Researcher: The target is a cupin type-2 domain-containing protein: MQVQLIRSPKPTADGVSVEMIHSCQDMRVLLIQLSPGGEVPLATSSSSVSLQVVSGRCELVAGCEWVAAAAGTIWFYPPGEPFGVRATGEPATVLATYAPRP

The starting nanobody, numbered sequentially, is: QVQLQESGGGLVQAGGSLRLSCTVSGRIESNRAIGWFRQAAGKGREFVAAMNWDNDESYHTDSVKGRFTISKDSAKNTMYLQMNSLKPEDTAVYYCAHGLWLAMDFTEKMVRNWGQGTQVTVSS

Predicted complex (target, then binder):
Amino acid sequence: MQVQLIRSPKPTADGVSVEMIHSCQDMRVLLIQLSPGGEVPLATSSSSVSLQVVSGRCELVAGCEWVAAAAGTIWFYPPGEPFGVRATGEPATVLATYAPRP
Amino acid sequence: QVQLQESGGGLVQAGGSLRLSCTVSGRIESNRAIGWFRQAAGKGREFVAAMNWDNDESYHTDSVKGRFTISKDSAKNTMYLQMNSLKPEDTAVYYCAHGLWLAMDFTEKMVRNWGQGTQVTVSS
Repeated sequence: MQVQLIRSPKPTADGVSVEMIHSCQDMRVLLIQLSPGGEVPLATSSSSVSLQVVSGRCELVAGCEWVAAAAGTIWFYPPGEPFGVRATGEPATVLATYAPRP
Repeated sequence: QVQLQESGGGLVQAGGSLRLSCTVSGRIESNRAIGWFRQAAGKGREFVAAMNWDNDESYHTDSVKGRFTISKDSAKNTMYLQMNSLKPEDTAVYYCAHGLWLAMDFTEKMVRNWGQGTQVTVSS
């Protein structure tokens, strides 16, 4: 059993911080922290992916469109479906969970 | 700011080998990739291989698997691409690239910094 604390984001030059906070054979968890204007562009995975908005507001991808999402939402992507995360007006924190490990 | 400097390109006969180097300067944030793209004359830039700089996970495009090996020397802040069994089709300008590492998916959109490129020419 492991415990991880989600810390305040550190600034980066491109407004995106990605931390691998857990990885084992069955899953991987990335902590994505965005300042306004930061973007993780469209990506795919061979794994199922969930994106949980932990704090703030951001946009996530639904099909071909960027769609507003706020804290308290979880989005699920089957293998091969494109996903992405971007912050527009405020910072956001998103947990990306992959099953199995990609 | 991350800066990338390639070296090691040149002219080689088919079946030969070359090792490309990419020296990295500046601080690399957590969970970022360093990798290689290449561009043949008259074609688009295509992915070759990349490595997660923190944990050394790597992957290669299918056409180079088994022939090219990506590695790093952390003490020298240098990534290498060992290219064996070279074919004329491998002739291209090879670019070192730095960007986001997500689910083993390193595309041009994820690149934040490019090197200037080094020419590899494989003759028949």

Modeller: All structures and binding effects here are computed predictions, not experimental measurements.

Researcher: What do R32F in the binder's CDR1 and A103Q in its CDR3 do?

Modeller: They are expected to hurt greatly. Binder Arg32 forms a salt bridge with target Asp14 and a hydrogen bond to the backbone of target Val16, while Ala103 rests against target Tyr98 and Pro102. The variant cannot be placed reliably, perhaps because phenylalanine offers neither polar interaction, though either substitution could be responsible.

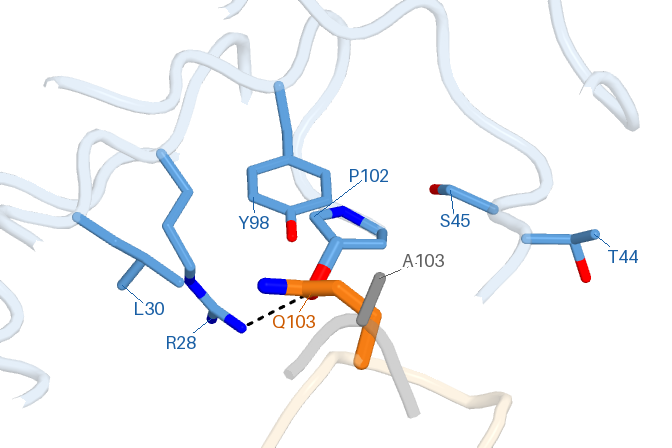
A103Q near target Tyr98 and Pro102, with the old side chain gray, the new one orange and target residues blue. Throughout, dashed lines are the polar contacts of just the one model drawn; the description keeps to bonds found in a majority of the models.

Researcher: What about A103P with M104R, both in CDR3?

Modeller: The predicted effect is positive, making this the best design so far. Pro103 keeps alanine's contacts and adds target Leu30, and Arg104 settles against target Pro102, which methionine only grazes. Proline may suit this nonpolar patch and stiffen the loop, but the credit cannot be divided. Elsewhere, binder Trp101 gains target Met20 and binder Glu29 bonds to the target's Ala13 backbone, while some packing on target Val18 and Val40 is lost.

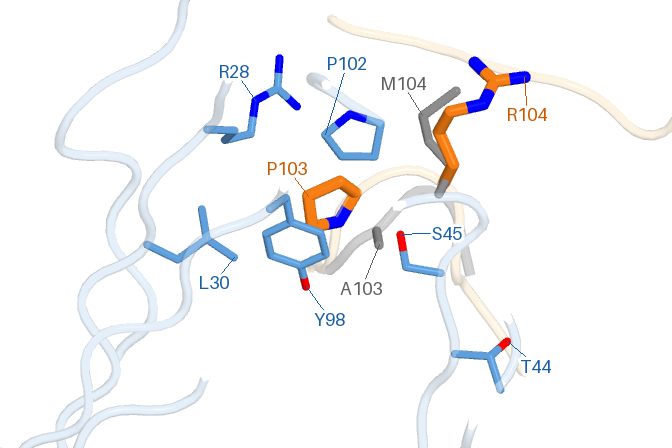
A103P and M104R near target Leu30, Tyr98 and Pro102.

Researcher: Building on that, how do L100R and L102F in CDR3 fare?

Modeller: The variant is far less likely to bind, by the model. Binder Leu100 lies on target Val16 and Val40, and Leu102 skims the nearby hydrophobic surface. No dependable pose emerges, possibly because a charge among valines is costly or the ring crowds the loop.

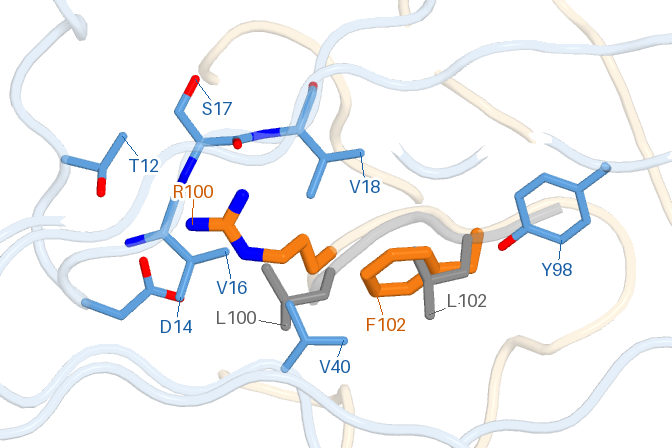
L100R and L102F overlaid on the earlier pose, near target Val16, Val18 and Val40.

Researcher: And K109M, further along CDR3?

Modeller: The modelled interaction gets much weaker. Lys109 leans on target Pro41 and hydrogen-bonds to the backbone of target Leu42. Methionine touches both but cannot donate that bond, suggesting that packing does not replace the charged amine.

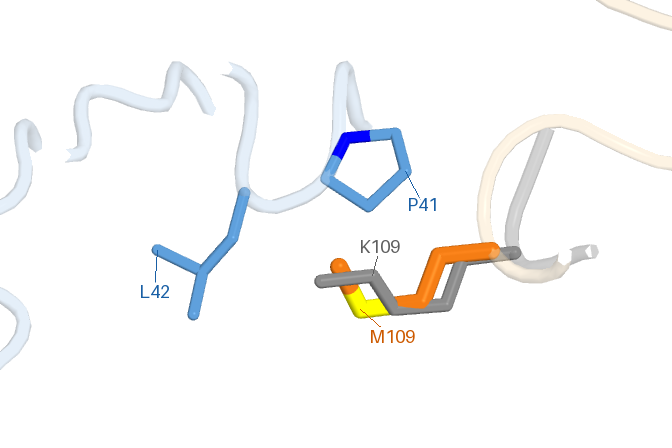
K109M beside target Pro41 and Leu42.

Researcher: What happens with E29Y and N31G in CDR1?

Modeller: They are predicted to be harmful. Tyr29 keeps glutamate's contact with target Thr12 and its bond to the Ala13 backbone, and removes a negative charge near target Asp14. Position 31 hardly meets the target either way. These contacts do not explain the decline, although binder Trp101 also leaves target Met20.

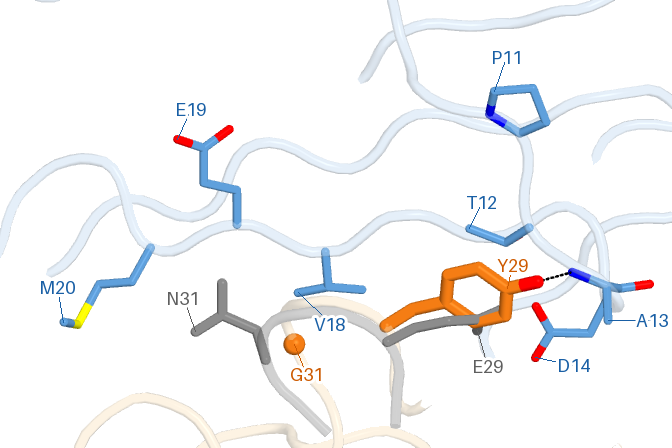
E29Y and N31G near target Thr12, Ala13, Asp14 and Val18.

Researcher: How does K109L compare?

Modeller: Its predicted effect is strongly negative, and the binder finds no reliable placement. Like methionine, leucine lacks the amine that reaches the target's Leu42 backbone, so a purely hydrophobic side chain seems unsuitable here.

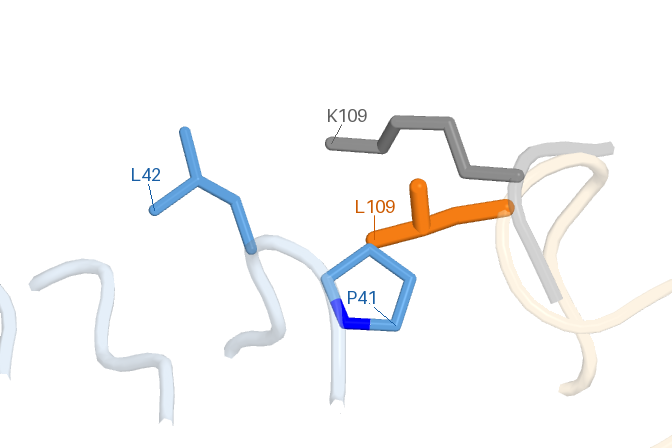
K109L overlaid on the earlier pose, beside target Pro41 and Leu42.

Researcher: What about L102F with P103M?

Modeller: The pair is expected to hurt. Phe102 presses on target Val18, Leu30, Ile32 and Val40, where leucine sits loosely. Met103 gains target Arg28 but gives up Leu30 and Tyr98, and binder Arg104 loses target Pro102. Closer packing at one position may come at its neighbours' expense.

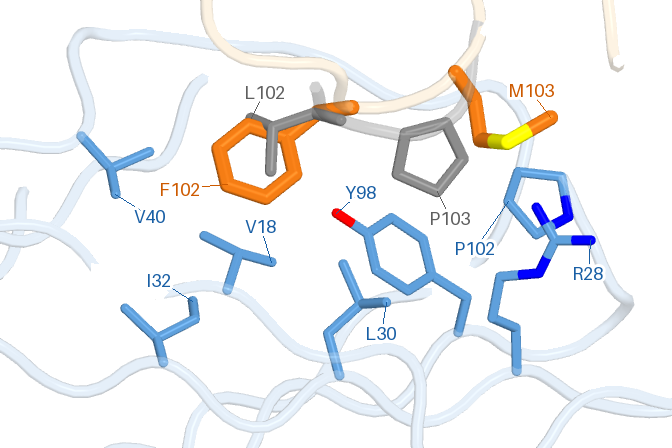
L102F and P103M near target Val18, Arg28, Leu30 and Val40.

Researcher: And E29S in CDR1 with R112T in CDR3?

Modeller: Binding becomes much less likely, by the model, with no trustworthy pose. Glu29 bonds to the target's Ala13 backbone, and Arg112 forms a salt bridge with target Asp14. Short, neutral threonine cannot preserve that bridge, a plausible cause that this pair does not isolate.

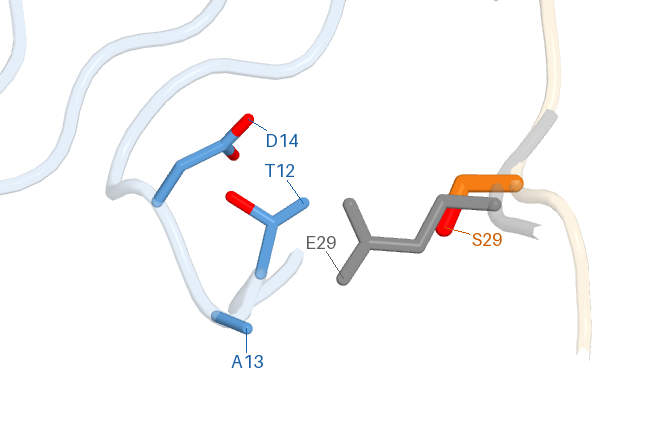
E29S near target Thr12, Ala13 and Asp14.

Researcher: What does E57A in CDR2 do alongside P103E?

Modeller: The predicted effect is very negative. Ala57 gives up the salt bridge to target Arg28. Glu103 hydrogen-bonds to target Ser45 but abandons Leu30 and Tyr98, as a carboxylate might when facing a nonpolar patch. Either loss could matter.

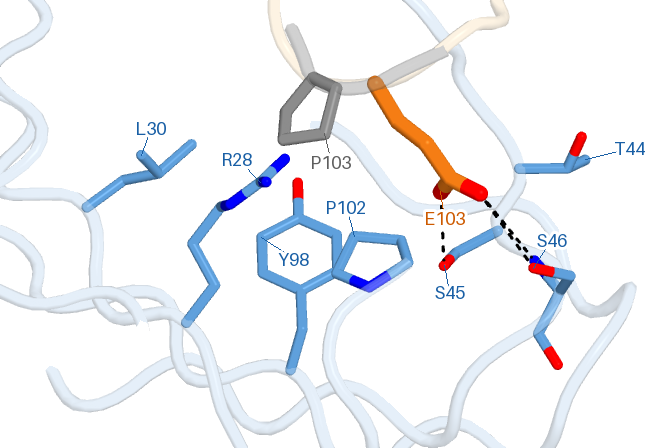
P103E near target Leu30, Ser45, Tyr98 and Pro102.

Researcher: What about L102F alone?

Modeller: It is predicted to be very harmful. The ring sits more firmly on target Leu30 and Val40 than leucine does, but binder Pro103 loses target Leu30, Trp101 loses target Met20, and CDR1 trades its bond to the target's Ala13 backbone for one to Val18. The extra bulk appears to displace its neighbours.

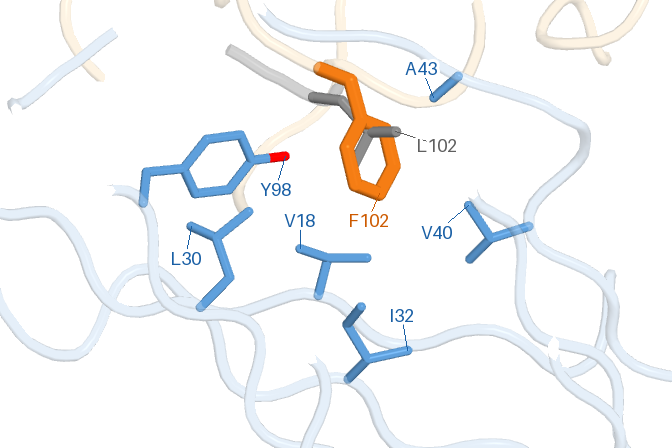
L102F near target Val18, Leu30 and Val40.

Researcher: How about L100T with P103Y?

Modeller: They are expected to hurt badly, and the binding geometry becomes uncertain. Threonine brings a hydroxyl to where leucine covers target Val16 and Val40, while tyrosine may be too large for proline's place against target Leu30 and Tyr98.

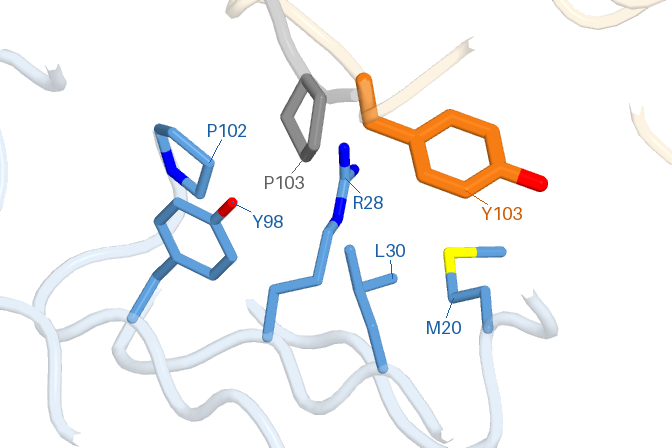
P103Y near target Leu30, Tyr98 and Pro102.

Researcher: And D105Y in CDR3?

Modeller: It is predicted to be harmless but no real gain, so Asp105 stays. Aspartate touches target Ala43 and hydrogen-bonds to the backbone of target Thr44. Tyrosine lies against both, and that packing may offset the lost bond.

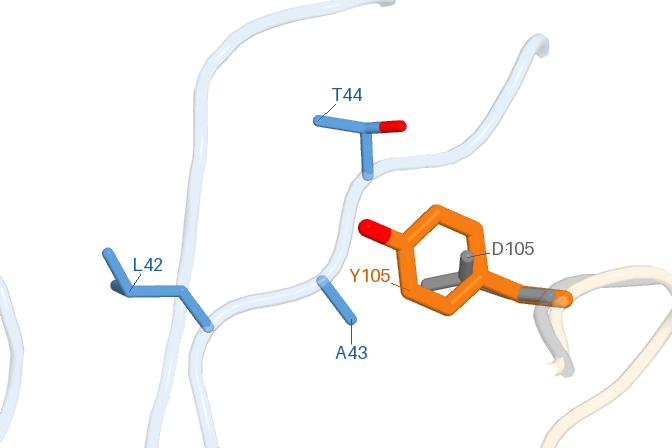
D105Y beside target Ala43 and Thr44.

Researcher: What about P103L with D105V?

Modeller: The modelled interaction weakens sharply. Leu103 spreads onto target Thr44, Ser45 and Phe83 but leaves Leu30. Val105 loses aspartate's hold on target Ala43 and Thr44 and finds no lasting partner. Leucine's wider reach apparently fails to compensate.

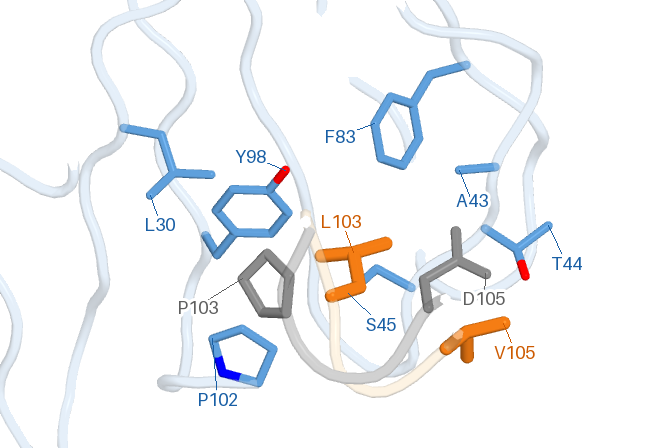
P103L and D105V near target Leu30, Thr44, Ser45 and Phe83.

Researcher: How do R104Y and R112Y fare?

Modeller: Their predicted effect is negative. Tyr104 still meets target Pro102 and Tyr112 still meets target Asp14, but the salt bridge from position 112 is gone. The missing charge may be responsible, although contacts also shift elsewhere.

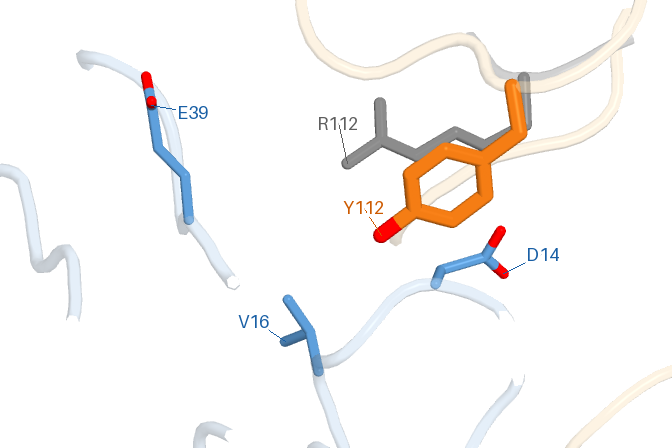
R112Y near target Asp14, Val16 and Glu39.

Researcher: And R32W by itself?

Modeller: The variant is far less likely to bind, by the model, and has no convincing pose. Arg32 engages target Asp14 and the Val16 backbone, and a bulky neutral ring presumably cannot stand in for it. That also fits the variant containing R32F.

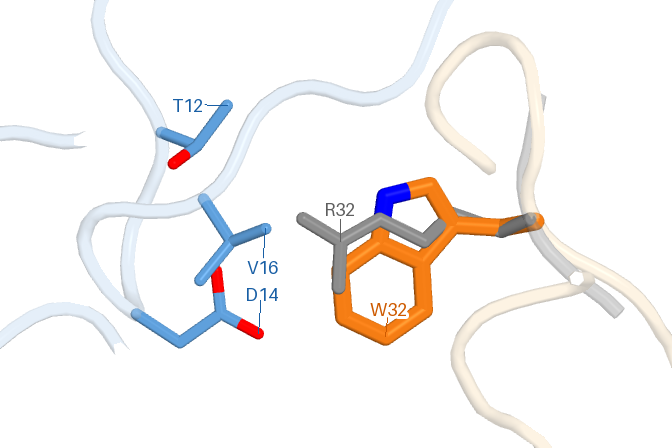
R32W overlaid on the earlier pose, near target Asp14 and Val16.

Researcher: What happens with L100G and P103K?

Modeller: They are predicted to be highly harmful, leaving the placement unresolved. Glycine removes the side chain covering target Val16 and Val40, and lysine brings charge toward target Leu30 and Tyr98. Both changes could undermine hydrophobic packing.

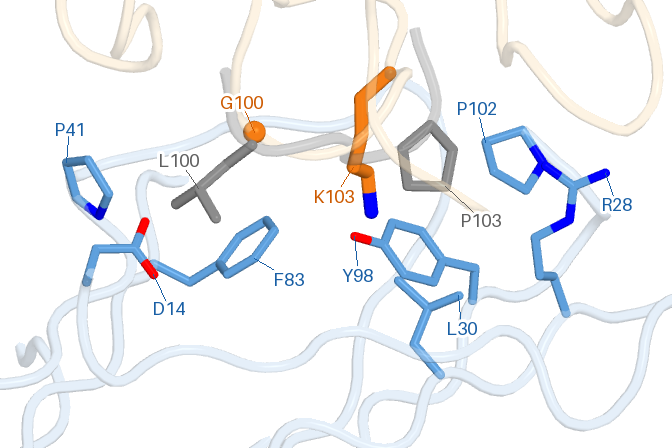
L100G and P103K overlaid on the earlier pose, near target Leu30, Pro41 and Tyr98.

Researcher: What about L100I?

Modeller: The modelled interaction gets stronger, and this becomes the best design so far. Ile100 keeps target Val16 but loses leucine's contact with Val40, so the contacts do not explain the gain. Branching nearer the backbone might suit the loop's shape while keeping the position hydrophobic.

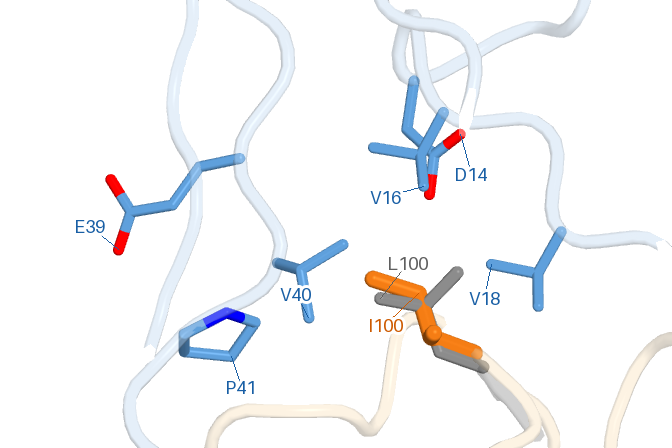
L100I near target Val16, Val18 and Val40.

Researcher: With Ile100 in place, what does D105L do?

Modeller: It is expected to hurt. Leu105 keeps target Ala43 but loses the bond to Thr44, and binder Met110 slips off Ala43. Since tyrosine is tolerated, what seems to count is reaching target Thr44, whether by bonding or packing.

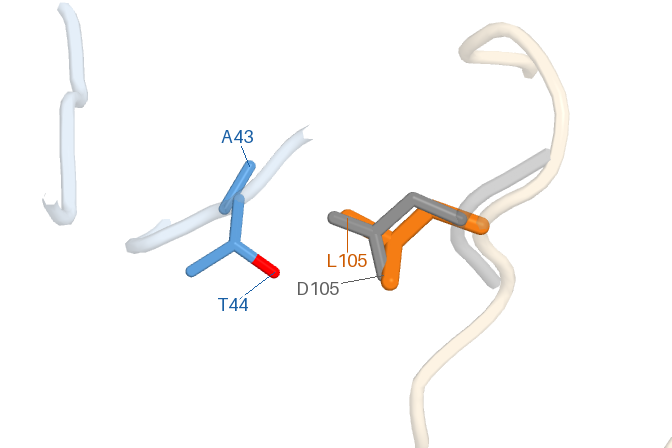
D105L beside target Ala43 and Thr44.

Researcher: And I100L with R112G?

Modeller: The predicted effect is strongly negative, with no credible pose. Leucine returns beside target Val16, and glycine erases the packing and salt bridge with target Asp14. Earlier designs dock with Leu100, so losing Arg112 is probably the larger problem.

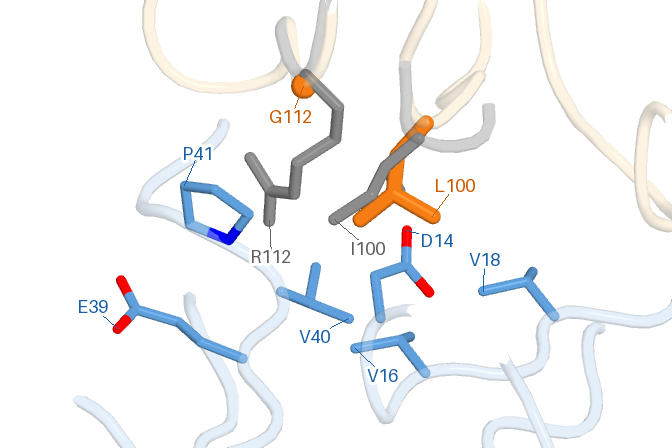
I100L and R112G near target Asp14, Val16 and Val40.

Researcher: Which design is best overall?

Modeller: The one carrying L100I, A103P and M104R. By the model, it is far more likely to bind than the start, and its interface is confidently predicted. Its sequence is: QVQLQESGGGLVQAGGSLRLSCTVSGRIESNRAIGWFRQAAGKGREFVAAMNWDNDESYHTDSVKGRFTISKDSAKNTMYLQMNSLKPEDTAVYYCAHGIWLPRDFTEKMVRNWGQGTQVTVSS

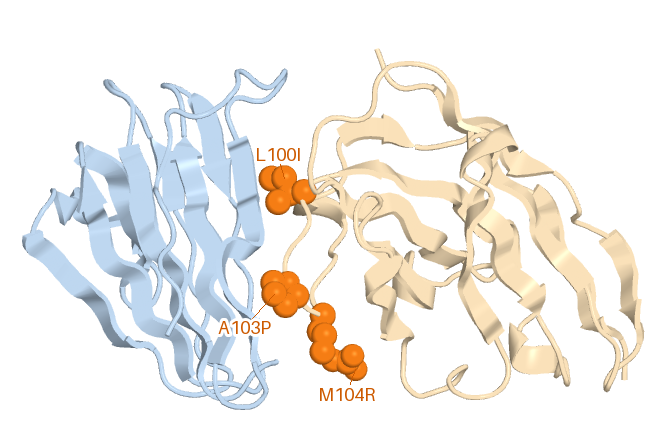
The whole final complex, with the target pale blue, the binder pale orange and side chains that differ from the start as orange spheres.

Researcher: What does this target want from a binder?

Modeller: The predictions favor a closely fitted hydrophobic CDR3 flanked by charged residues. They favor arginines at binder positions 32 and 112 to pair with target Asp14, and lysine at 109 beside target Pro41, although its bond to Leu42 is not seen in every design. Binder Glu57 pairs with target Arg28, but the evidence for it, as for Arg112, comes only from paired substitutions.

In the centre, they favor binder Ile100 on target Val16, Leu102 by target Val40, and the Pro103 and Arg104 combination over target Leu30, Tyr98 and Pro102. Binder position 105 accepts aspartate or tyrosine, both of which reach target Thr44.

They disfavor aromatic rings at binder positions 32 and 102, hydrophobic replacements for Lys109 and leucine at 105. Variants that make position 100 polar or tiny, or replace Pro103, also fare worse, though always alongside another substitution. Added packing is not expected to help when it pulls neighbouring residues off the target.